Tuning an antibody against an SH3 domain-containing protein

The starting design was an antibody Fv modelled against an SH3 domain-containing protein from Gammaproteobacteria, with loops from both chains resting on the target. The structures and binding outcomes here were all computed, with no affinity measurements behind them.

Target: MRPFTELPVTGNVKTLMSVYARKESPSIFSPVARELFVGSQVVVQGAVVGDAVEGNAHWYRIDEDTYIWAGACTQLDPYPAFPENTRTNWMAVVFDVR

Starting design: VH: QVQLQQSGPGLVKPSGTLSLTCAVSGASISDEAIISWVRQSPGRGLEWIGGIDQDGDTYYSPSLKSRVTMSVDQPKNQFSLHLTSVTAADTAVYYCARRDQSNAYWGQGTLVTVSS VL: DIQLTQSPSSLSVSVGDRVTITCRASQAFGPSLAWYQQKPGKAPKLLLYAASKLQSGVPSRFSGSGSGTDFTLTISSLQPEDFATYYCQHEGLSWFFGGGTKVEIK

Here is the predicted structure of the unmutated complex.
Amino acid sequence: MRPFTELPVTGNVKTLMSVYARKESPSIFSPVARELFVGSQVVVQGAVVGDAVEGNAHWYRIDEDTYIWAGACTQLDPYPAFPENTRTNWMAVVFDVR
Amino acid sequence: QVQLQQSGPGLVKPSGTLSLTCAVSGASISDEAIISWVRQSPGRGLEWIGGIDQDGDTYYSPSLKSRVTMSVDQPKNQFSLHLTSVTAADTAVYYCARRDQSNAYWGQGTLVTVSS
Amino acid sequence: DIQLTQSPSSLSVSVGDRVTITCRASQAFGPSLAWYQQKPGKAPKLLLYAASKLQSGVPSRFSGSGSGTDFTLTISSLQPEDFATYYCQHEGLSWFFGGGTKVEIK
């Protein structure tokens, strides 16, 4: 069950660094589904607000139930209007090992 | 076994063009990896020049972007560097290097001297 | 554009000493950091990647930690073969290196 609002979007981004894809929620405390290598092409399917990392709480959903931090990616054009009115109180964190 | 073999001249005249080639064996340039040129002036640190990702997109150091061109010869699995308008400040050991998720591979290095 | 500042720029140490080298980034990028060792006339050798993962064949006396902007390389008990220059590197599409730390015999 998703406790957060998602903006449906589609598009492609490229990872700017190695990044963990997180299961079930846009949180660095969620289990890692997989690690994406730097320069990976990723299909975005939704835009959500999750844990703030370095002051940026924007995340992308990339499959049925998997999320990556948008700050590790190139920007969609146009940049999504993330649903800021639905928030989770996540702690700011440092990326774990990729 | 991945290996990077560098080739190119070690002496270049001022205002000329520095040209080097890196031949990659044991991996494809389309494999999941970043391949870059890095240089090191005598007694100084490592300086990234630019690189290419697995999609063939190129990235250049902002300080060198106006003088640097990189090209790929996919049939030969080769990655080339061209640096124009060279001066004595471009005298360095030049390396090609490849990073995948957990490994790094470096060419043998080529000392390029810019001198009359 | 990421700038990496290593400190110290050089160390004078003895065999058996604990060595700590720091790398500070101008902006956070998580644990996407590598450490290299370089000896004169040789290409750099990867020691650690992803801030803390030890490369195959690297002795366990080498360890790394940190994320965000502050990273540390530690050599728990320096050996004669560890006298070298050490570099941090951001592991992105662009490769940014620290200025290096020369570890010399006292």

Heavy and light chain residues carry the prefixes H: and L:, and target residues have none. Numbering is sequential along each chain.

In CDR-H2, H:D53, H:D55 and H:D57 formed salt bridges with K14, while H:Q54 hydrogen-bonded to the backbone of V38 and G39. The ring of F37 lay against H:E32, H:I34, H:Q54 and H:Q101. On the light chain, L:L93 covered L16 and V38, L:A28 met E54, and L:P31 sat against D96 and V97. Each mutant was built on the best design so far, the incumbent, and compared with it.

The first mutant was H:D100F+H:Q101E+L:S32R. H:D100 had grazed F37, H:Q101 had hydrogen-bonded to E35, and L:S32 had brushed M17 and S18. The model suggested far lower affinity than before and could not place the antibody with confidence. A glutamate facing E35 may have been repelled, though either of the bulkier substitutions could also have been responsible.

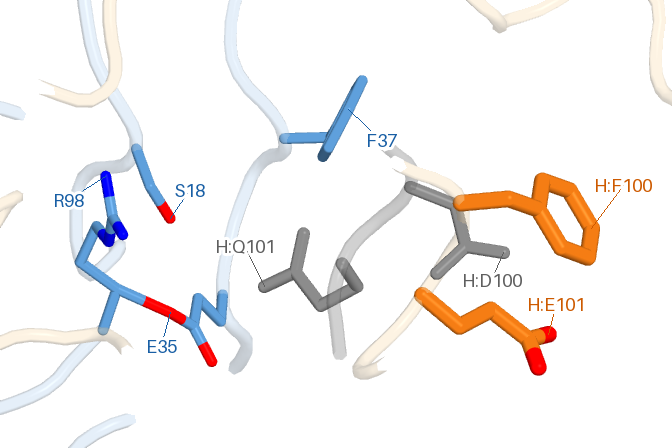
H:Q101E and H:D100F laid onto the earlier pose near E35 and F37, with old side chains gray, new ones orange and target residues blue. Each close-up shows one of several predicted models, with close polar atoms joined by dashes; the text counts only contacts that most of the models share.

H:D57S+L:A50Y+L:K53Q changed a salt-bridge partner of K14 and two CDR-L2 residues that had skimmed R98. It showed essentially no change in predicted affinity. The serine hydrogen-bonded to K14, the tyrosine bonded to and lay against S18, and the glutamine made no lasting contact. Gains and losses may have cancelled.

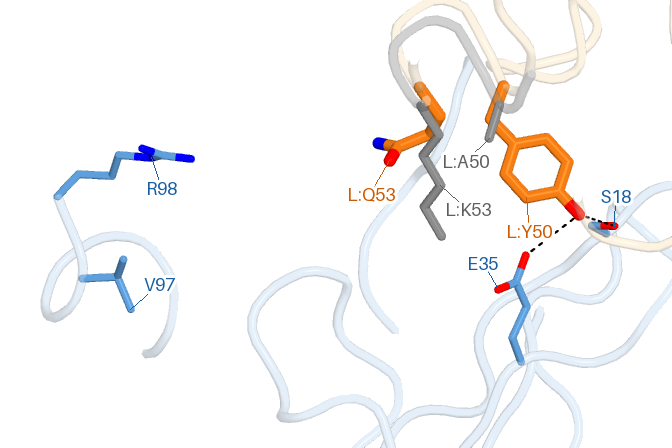
L:A50Y and L:K53Q, with S18, E35, V97 and R98.

H:A33V enlarged a CDR-H1 alanine at the fringe of F37. Its predicted effect was a steep drop in target engagement, and no reliable pose emerged. Valine branches right beside the backbone, so this position may have had room only for something small.

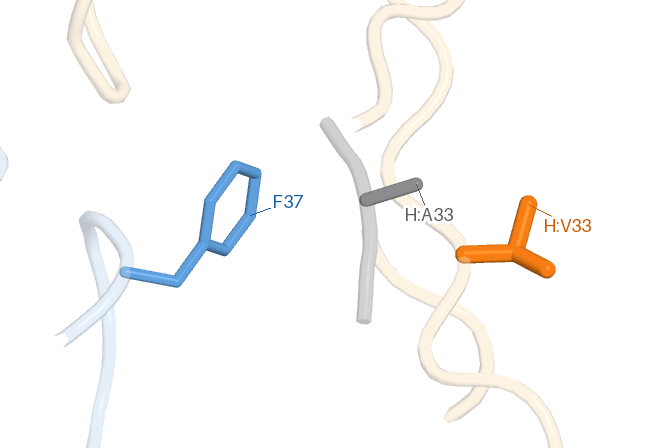
H:A33V laid onto the earlier pose beside F37.

H:D57P put proline in place of an aspartate paired with K14. Once it was made, the modelled interaction was severely undermined, again without a dependable pose. Serine had been tolerated here in a combination, so lost charge seemed a less likely cause than proline's rigid backbone and missing amide hydrogen.

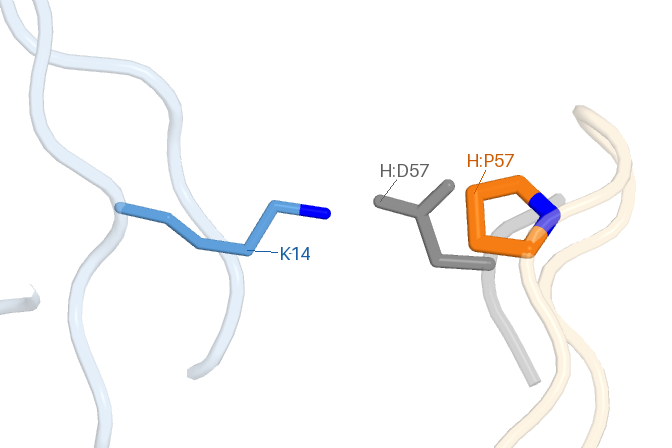
H:D57P laid onto the earlier pose beside K14.

L:A50S added a hydroxyl to the alanine that had skimmed R98. It behaved as an improved binder in the predictions and became the incumbent. The contacts did not explain why: the serine had no steady partner, and hydrogen bonds from H:Q54 to G39 and H:D55 to Q41 disappeared.

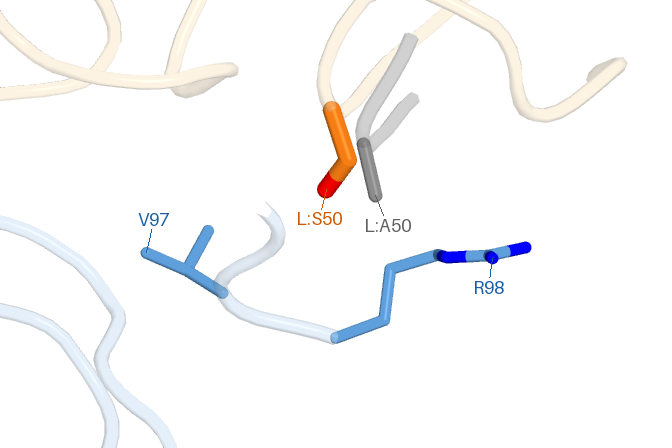
L:A50S, with V97 and R98.

Next came H:Q54S+H:D55S+L:G92F. H:Q54 had touched F37 and bonded to the V38 backbone, H:D55 had paired with K14, and L:G92 had lain just within reach of L16 and V38. The combination was predicted to impair binding. H:S54 only grazed G39, H:S55 held K14 by a neutral hydrogen bond, and L:F92 leaned on M17. The new ring may not have repaid the loss of reach and charge in CDR-H2.

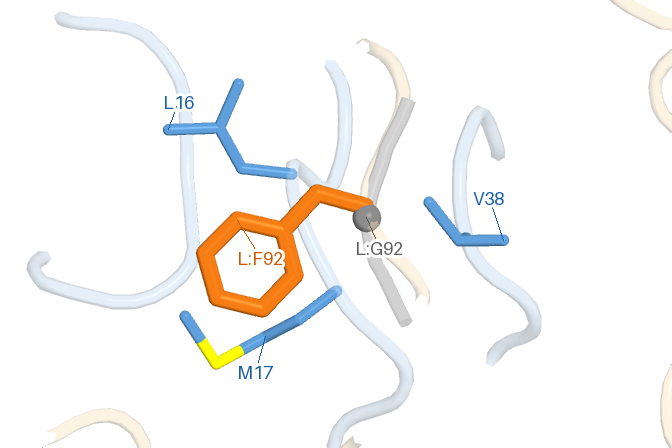
L:G92F, with L16, M17 and V38.

H:E32F+L:P31V+L:L93T altered residues that had rested on F37, brushed V97, and covered L16 and V38, respectively. The model put affinity far below the incumbent's. The pose shifted, and although L:V31 found Y20 and L:T93 made a backbone hydrogen bond with L16, positions H:32, H:34 and H:54 all let go of F37. That loosened grip was a plausible cause, but could not be traced to one substitution.

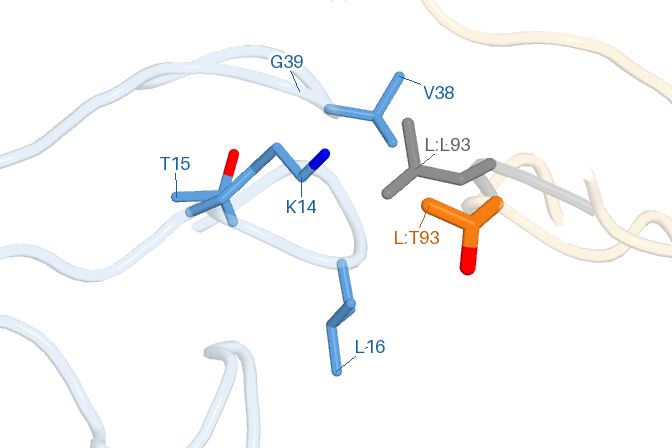
L:L93T, with K14, T15, L16, V38 and G39.

H:Q101R replaced a CDR-H3 glutamine that, in the incumbent, hydrogen-bonded to S18 and E35 and touched F37. Predicted affinity hardly changed, and the incumbent stayed. The arginine kept F37 and bonded to the backbone of E35 without forming a salt bridge, apparently an even trade.

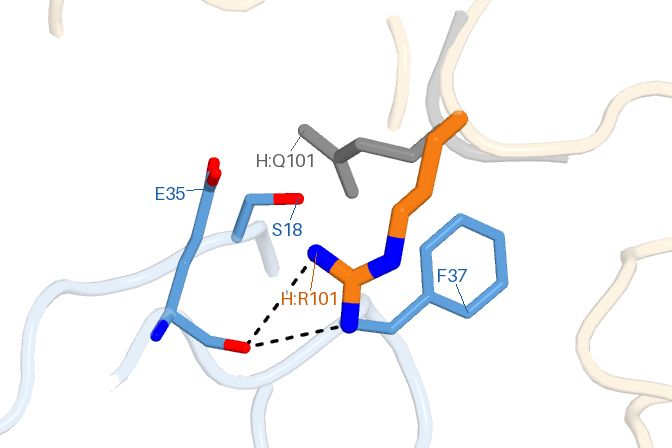
H:Q101R, with S18, E35 and F37.

H:D100N+L:F29W+L:P31Y changed residues that had only light contact with F37, M17 and V97, in that order. Computed engagement fell sharply. The asparagine still grazed F37 and the tryptophan settled on M17, but the tyrosine merely skimmed the surface around V19, and H:I34 lost F37. The rings may have fitted poorly, or H:D100 may have supported its own loop, since both mutants that replaced it had fared badly.

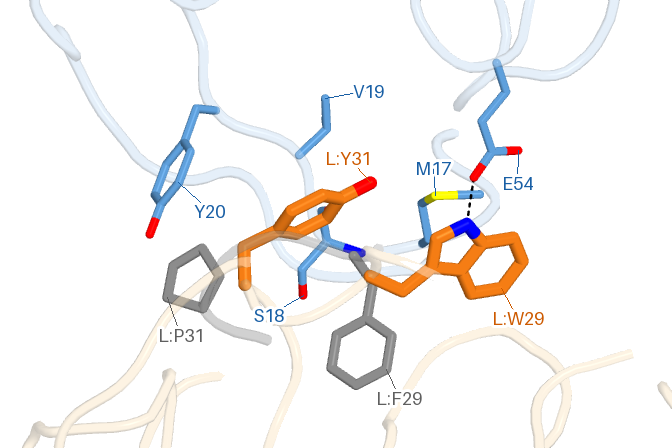
L:P31Y and L:F29W near M17, S18, V19 and Y20, with the old binder laid onto the new pose.

H:D53P+H:D57E+L:G30L changed two partners of K14 and a CDR-L1 glycine with no steady contact. With these in place, the predicted interaction weakened. The glutamate kept its salt bridge, while neither the proline nor the leucine engaged the target. Losing an acid beside K14 may have contributed.

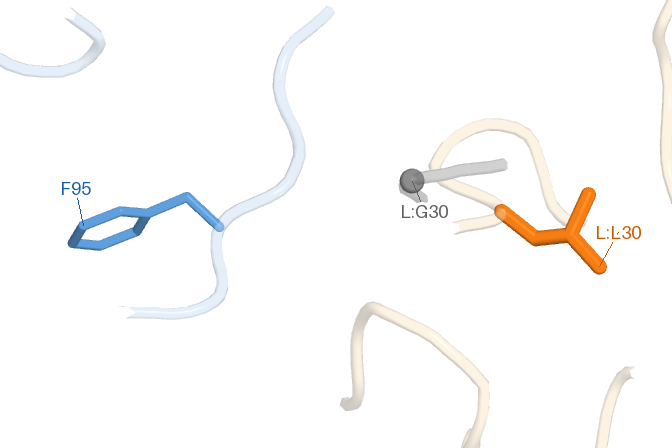
L:G30L as part of the combined mutant, with F95.

L:G30L was then tried alone, replacing the same unengaged glycine. It behaved as a poorer binder in the model, so it could have accounted for some of the previous loss. The leucine only brushed S18, perhaps giving up glycine's flexibility without burying much in return.

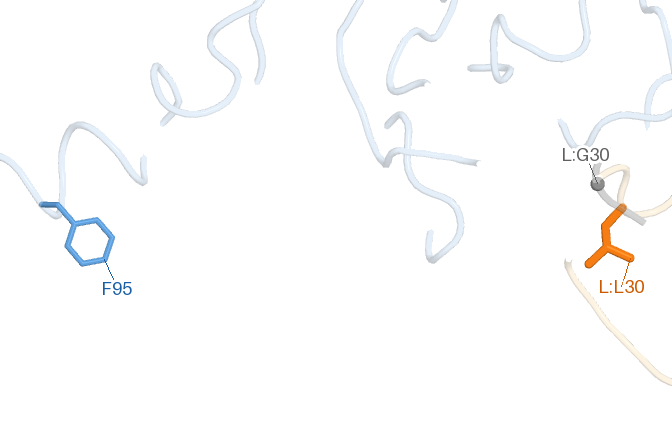
L:G30L as a single substitution, with F95.

H:Q101R+L:F29I+L:S32N revisited the glutamine by E35, along with two residues that had lightly touched M17. The set was predicted to improve binding and became the incumbent. H:R101 now formed a salt bridge with E35. L:I29, L:N32 and the unchanged L:H90 gathered around M17, and L:N32 bonded to the S18 backbone. L:L93 gained a backbone bond with L16, while H:I34 and H:Q54 left F37. Because the arginine alone had been neutral, the gain probably needed at least one of the light-chain substitutions.

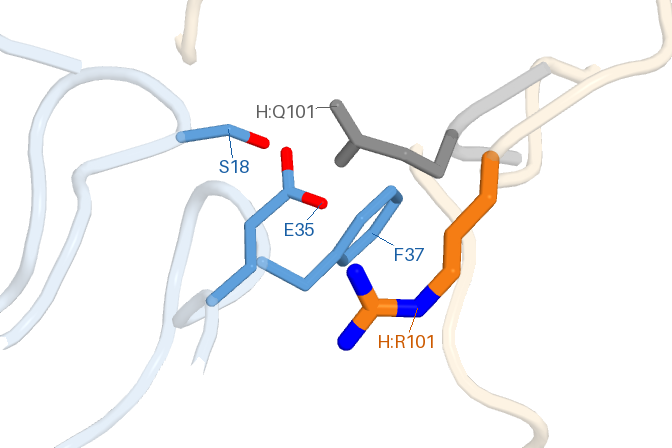
H:Q101R as part of the combined mutant, with S18, E35 and F37.

H:I34D+L:A28Y+L:P31W replaced residues now resting on V38, E54 and R98, respectively. The model left affinity about where it was, and the incumbent stood. The tyrosine spread over V53, E54 and W69, and the tryptophan over S18, V19, Y20 and E35. However, the aspartate scarcely reached V38, H:E32 lost F37, and H:Q54 lost its backbone bond. Better light-chain coverage may have been offset by a looser heavy chain.

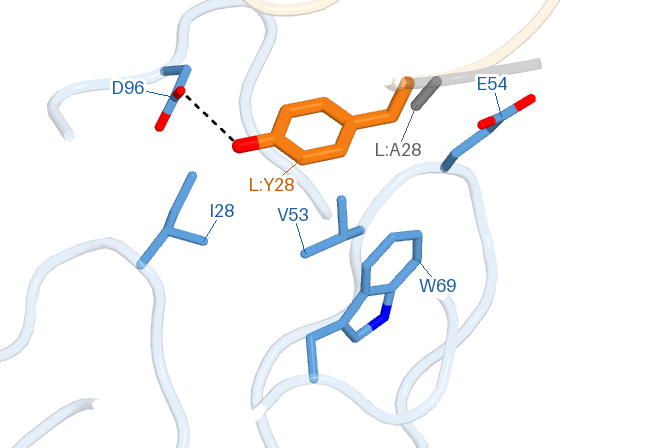
L:A28Y, with V53, E54 and W69.

L:G30L+L:P31T+L:L93I changed the still unengaged glycine, the proline against R98, and the leucine spanning K14, L16, V38 and G39. Predicted affinity rose, making this the incumbent. L:L30 now nestled against M17, V19 and W69, and L:A28 also reached W69. L:T31 had no steady partner, while L:I93 kept L16, V38 and the backbone bond. The leucine that had hurt on its own had found a hydrophobic patch, perhaps because its altered neighbours let the loop sit differently, though its share of the gain was not isolated.

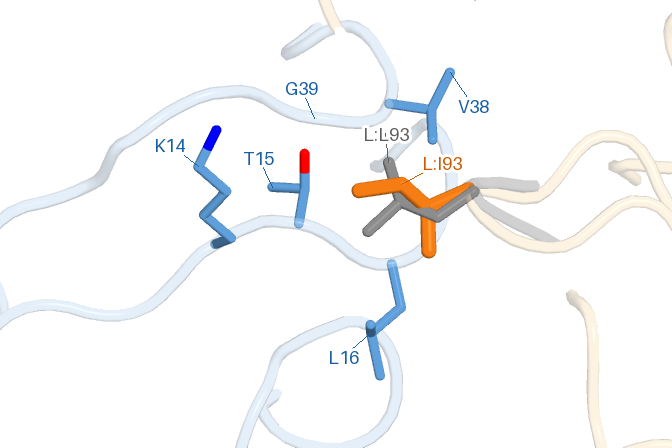
L:L93I, with K14, T15, L16, V38 and G39.

H:E32D+L:I29V+L:G92V shortened the side chains on F37 and M17 and enlarged the glycine bordering L16, M17 and V38. Modelled engagement was greatly reduced. H:D32 kept F37 and L:V92 touched L16 and M17, but the pose moved, L:V29 lost M17, and L:L30 lost both M17 and V19. The hydrophobic cluster seemed to have been trimmed on one side or crowded from the other.

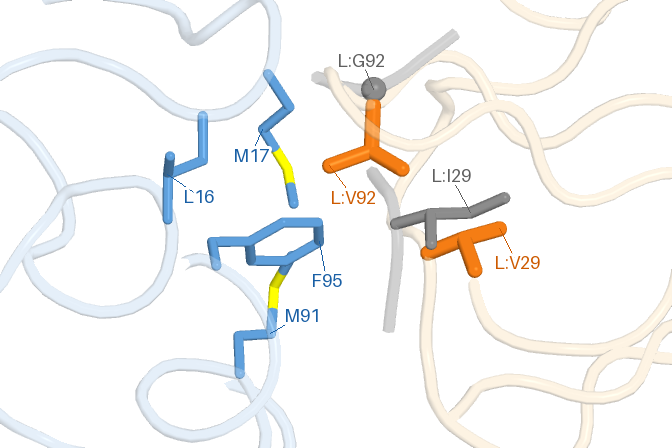
L:G92V and L:I29V near L16 and M17, with the old binder laid onto the new pose.

H:R99K+L:L30Y+L:N32L replaced an arginine grazing F37, the leucine on the hydrophobic patch, and the asparagine bonded to S18. These substitutions weakened the predicted interaction. The lysine still grazed F37. The tyrosine kept M17 but exchanged V19 and W69 for V53, V97 and a hydrogen bond to E54, and L:L32 could not supply the bond to S18. New hydrogen bonds to R98 from L:T31 and L:S50 apparently did not compensate.

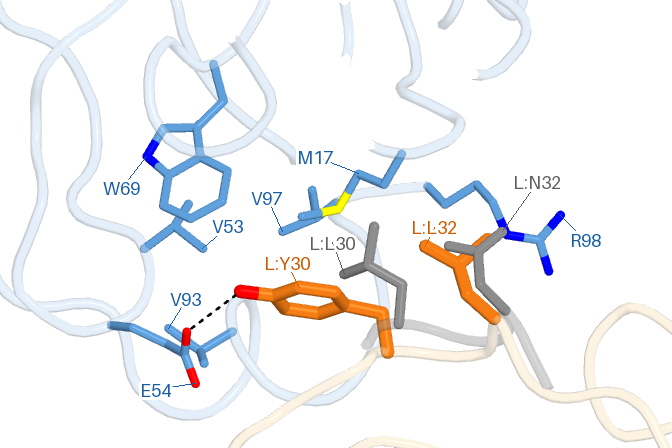
L:L30Y and L:N32L near M17, V53, E54, W69, V97 and R98, with the old binder laid onto the new pose.

The best design overall was therefore H:Q101R+L:F29I+L:G30L+L:P31T+L:S32N+L:A50S+L:L93I. Its modelled interface was confident, and it was predicted to bind far better than the start.

Final design: VH: QVQLQQSGPGLVKPSGTLSLTCAVSGASISDEAIISWVRQSPGRGLEWIGGIDQDGDTYYSPSLKSRVTMSVDQPKNQFSLHLTSVTAADTAVYYCARRDRSNAYWGQGTLVTVSS VL: DIQLTQSPSSLSVSVGDRVTITCRASQAILTNLAWYQQKPGKAPKLLLYSASKLQSGVPSRFSGSGSGTDFTLTISSLQPEDFATYYCQHEGISWFFGGGTKVEIK

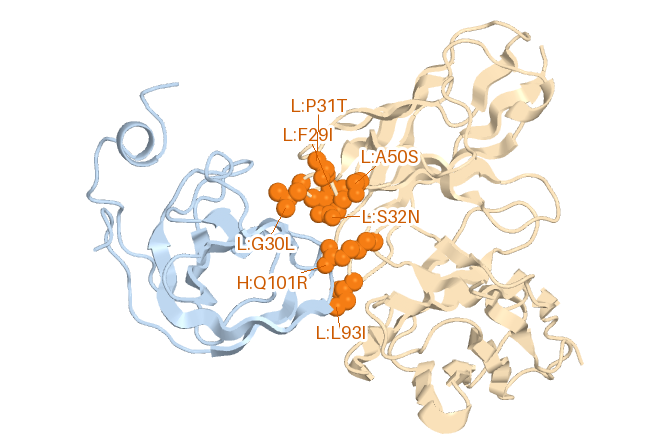
The final complex, with the target pale blue, the binder pale orange and side chains that differ from the start as orange spheres.

On the heavy chain, the predictions favored acids at H:53, H:55 and H:57 around K14, though H:57 seemed the negotiable one. They also favored a glutamine at H:54 to reach the V38 backbone, glutamate at H:32 against F37, and isoleucine at H:34 on V38. H:101 suited a long hydrogen-bond donor that could lie on F37 and reach E35, with arginine as good as glutamine when tried alone.

On the light chain, they favored aliphatic side chains at L:29 and L:30 to cover M17, V19 and W69, with the leucine at L:30 working only in a remodelled loop. Asparagine at L:32 served the S18 backbone, leucine or isoleucine at L:93 covered L16 and V38, and serine was preferred to alanine at L:50 for no visible reason.

The clearest things to avoid were valine at H:33 and proline at H:57. With less certainty, because they came only in combinations, the predictions also disfavored an acid at H:101, replacing H:D100, and adding bulk at L:92. Large aromatics in CDR-L1 often added contacts, but no mutant that introduced one was predicted to bind better.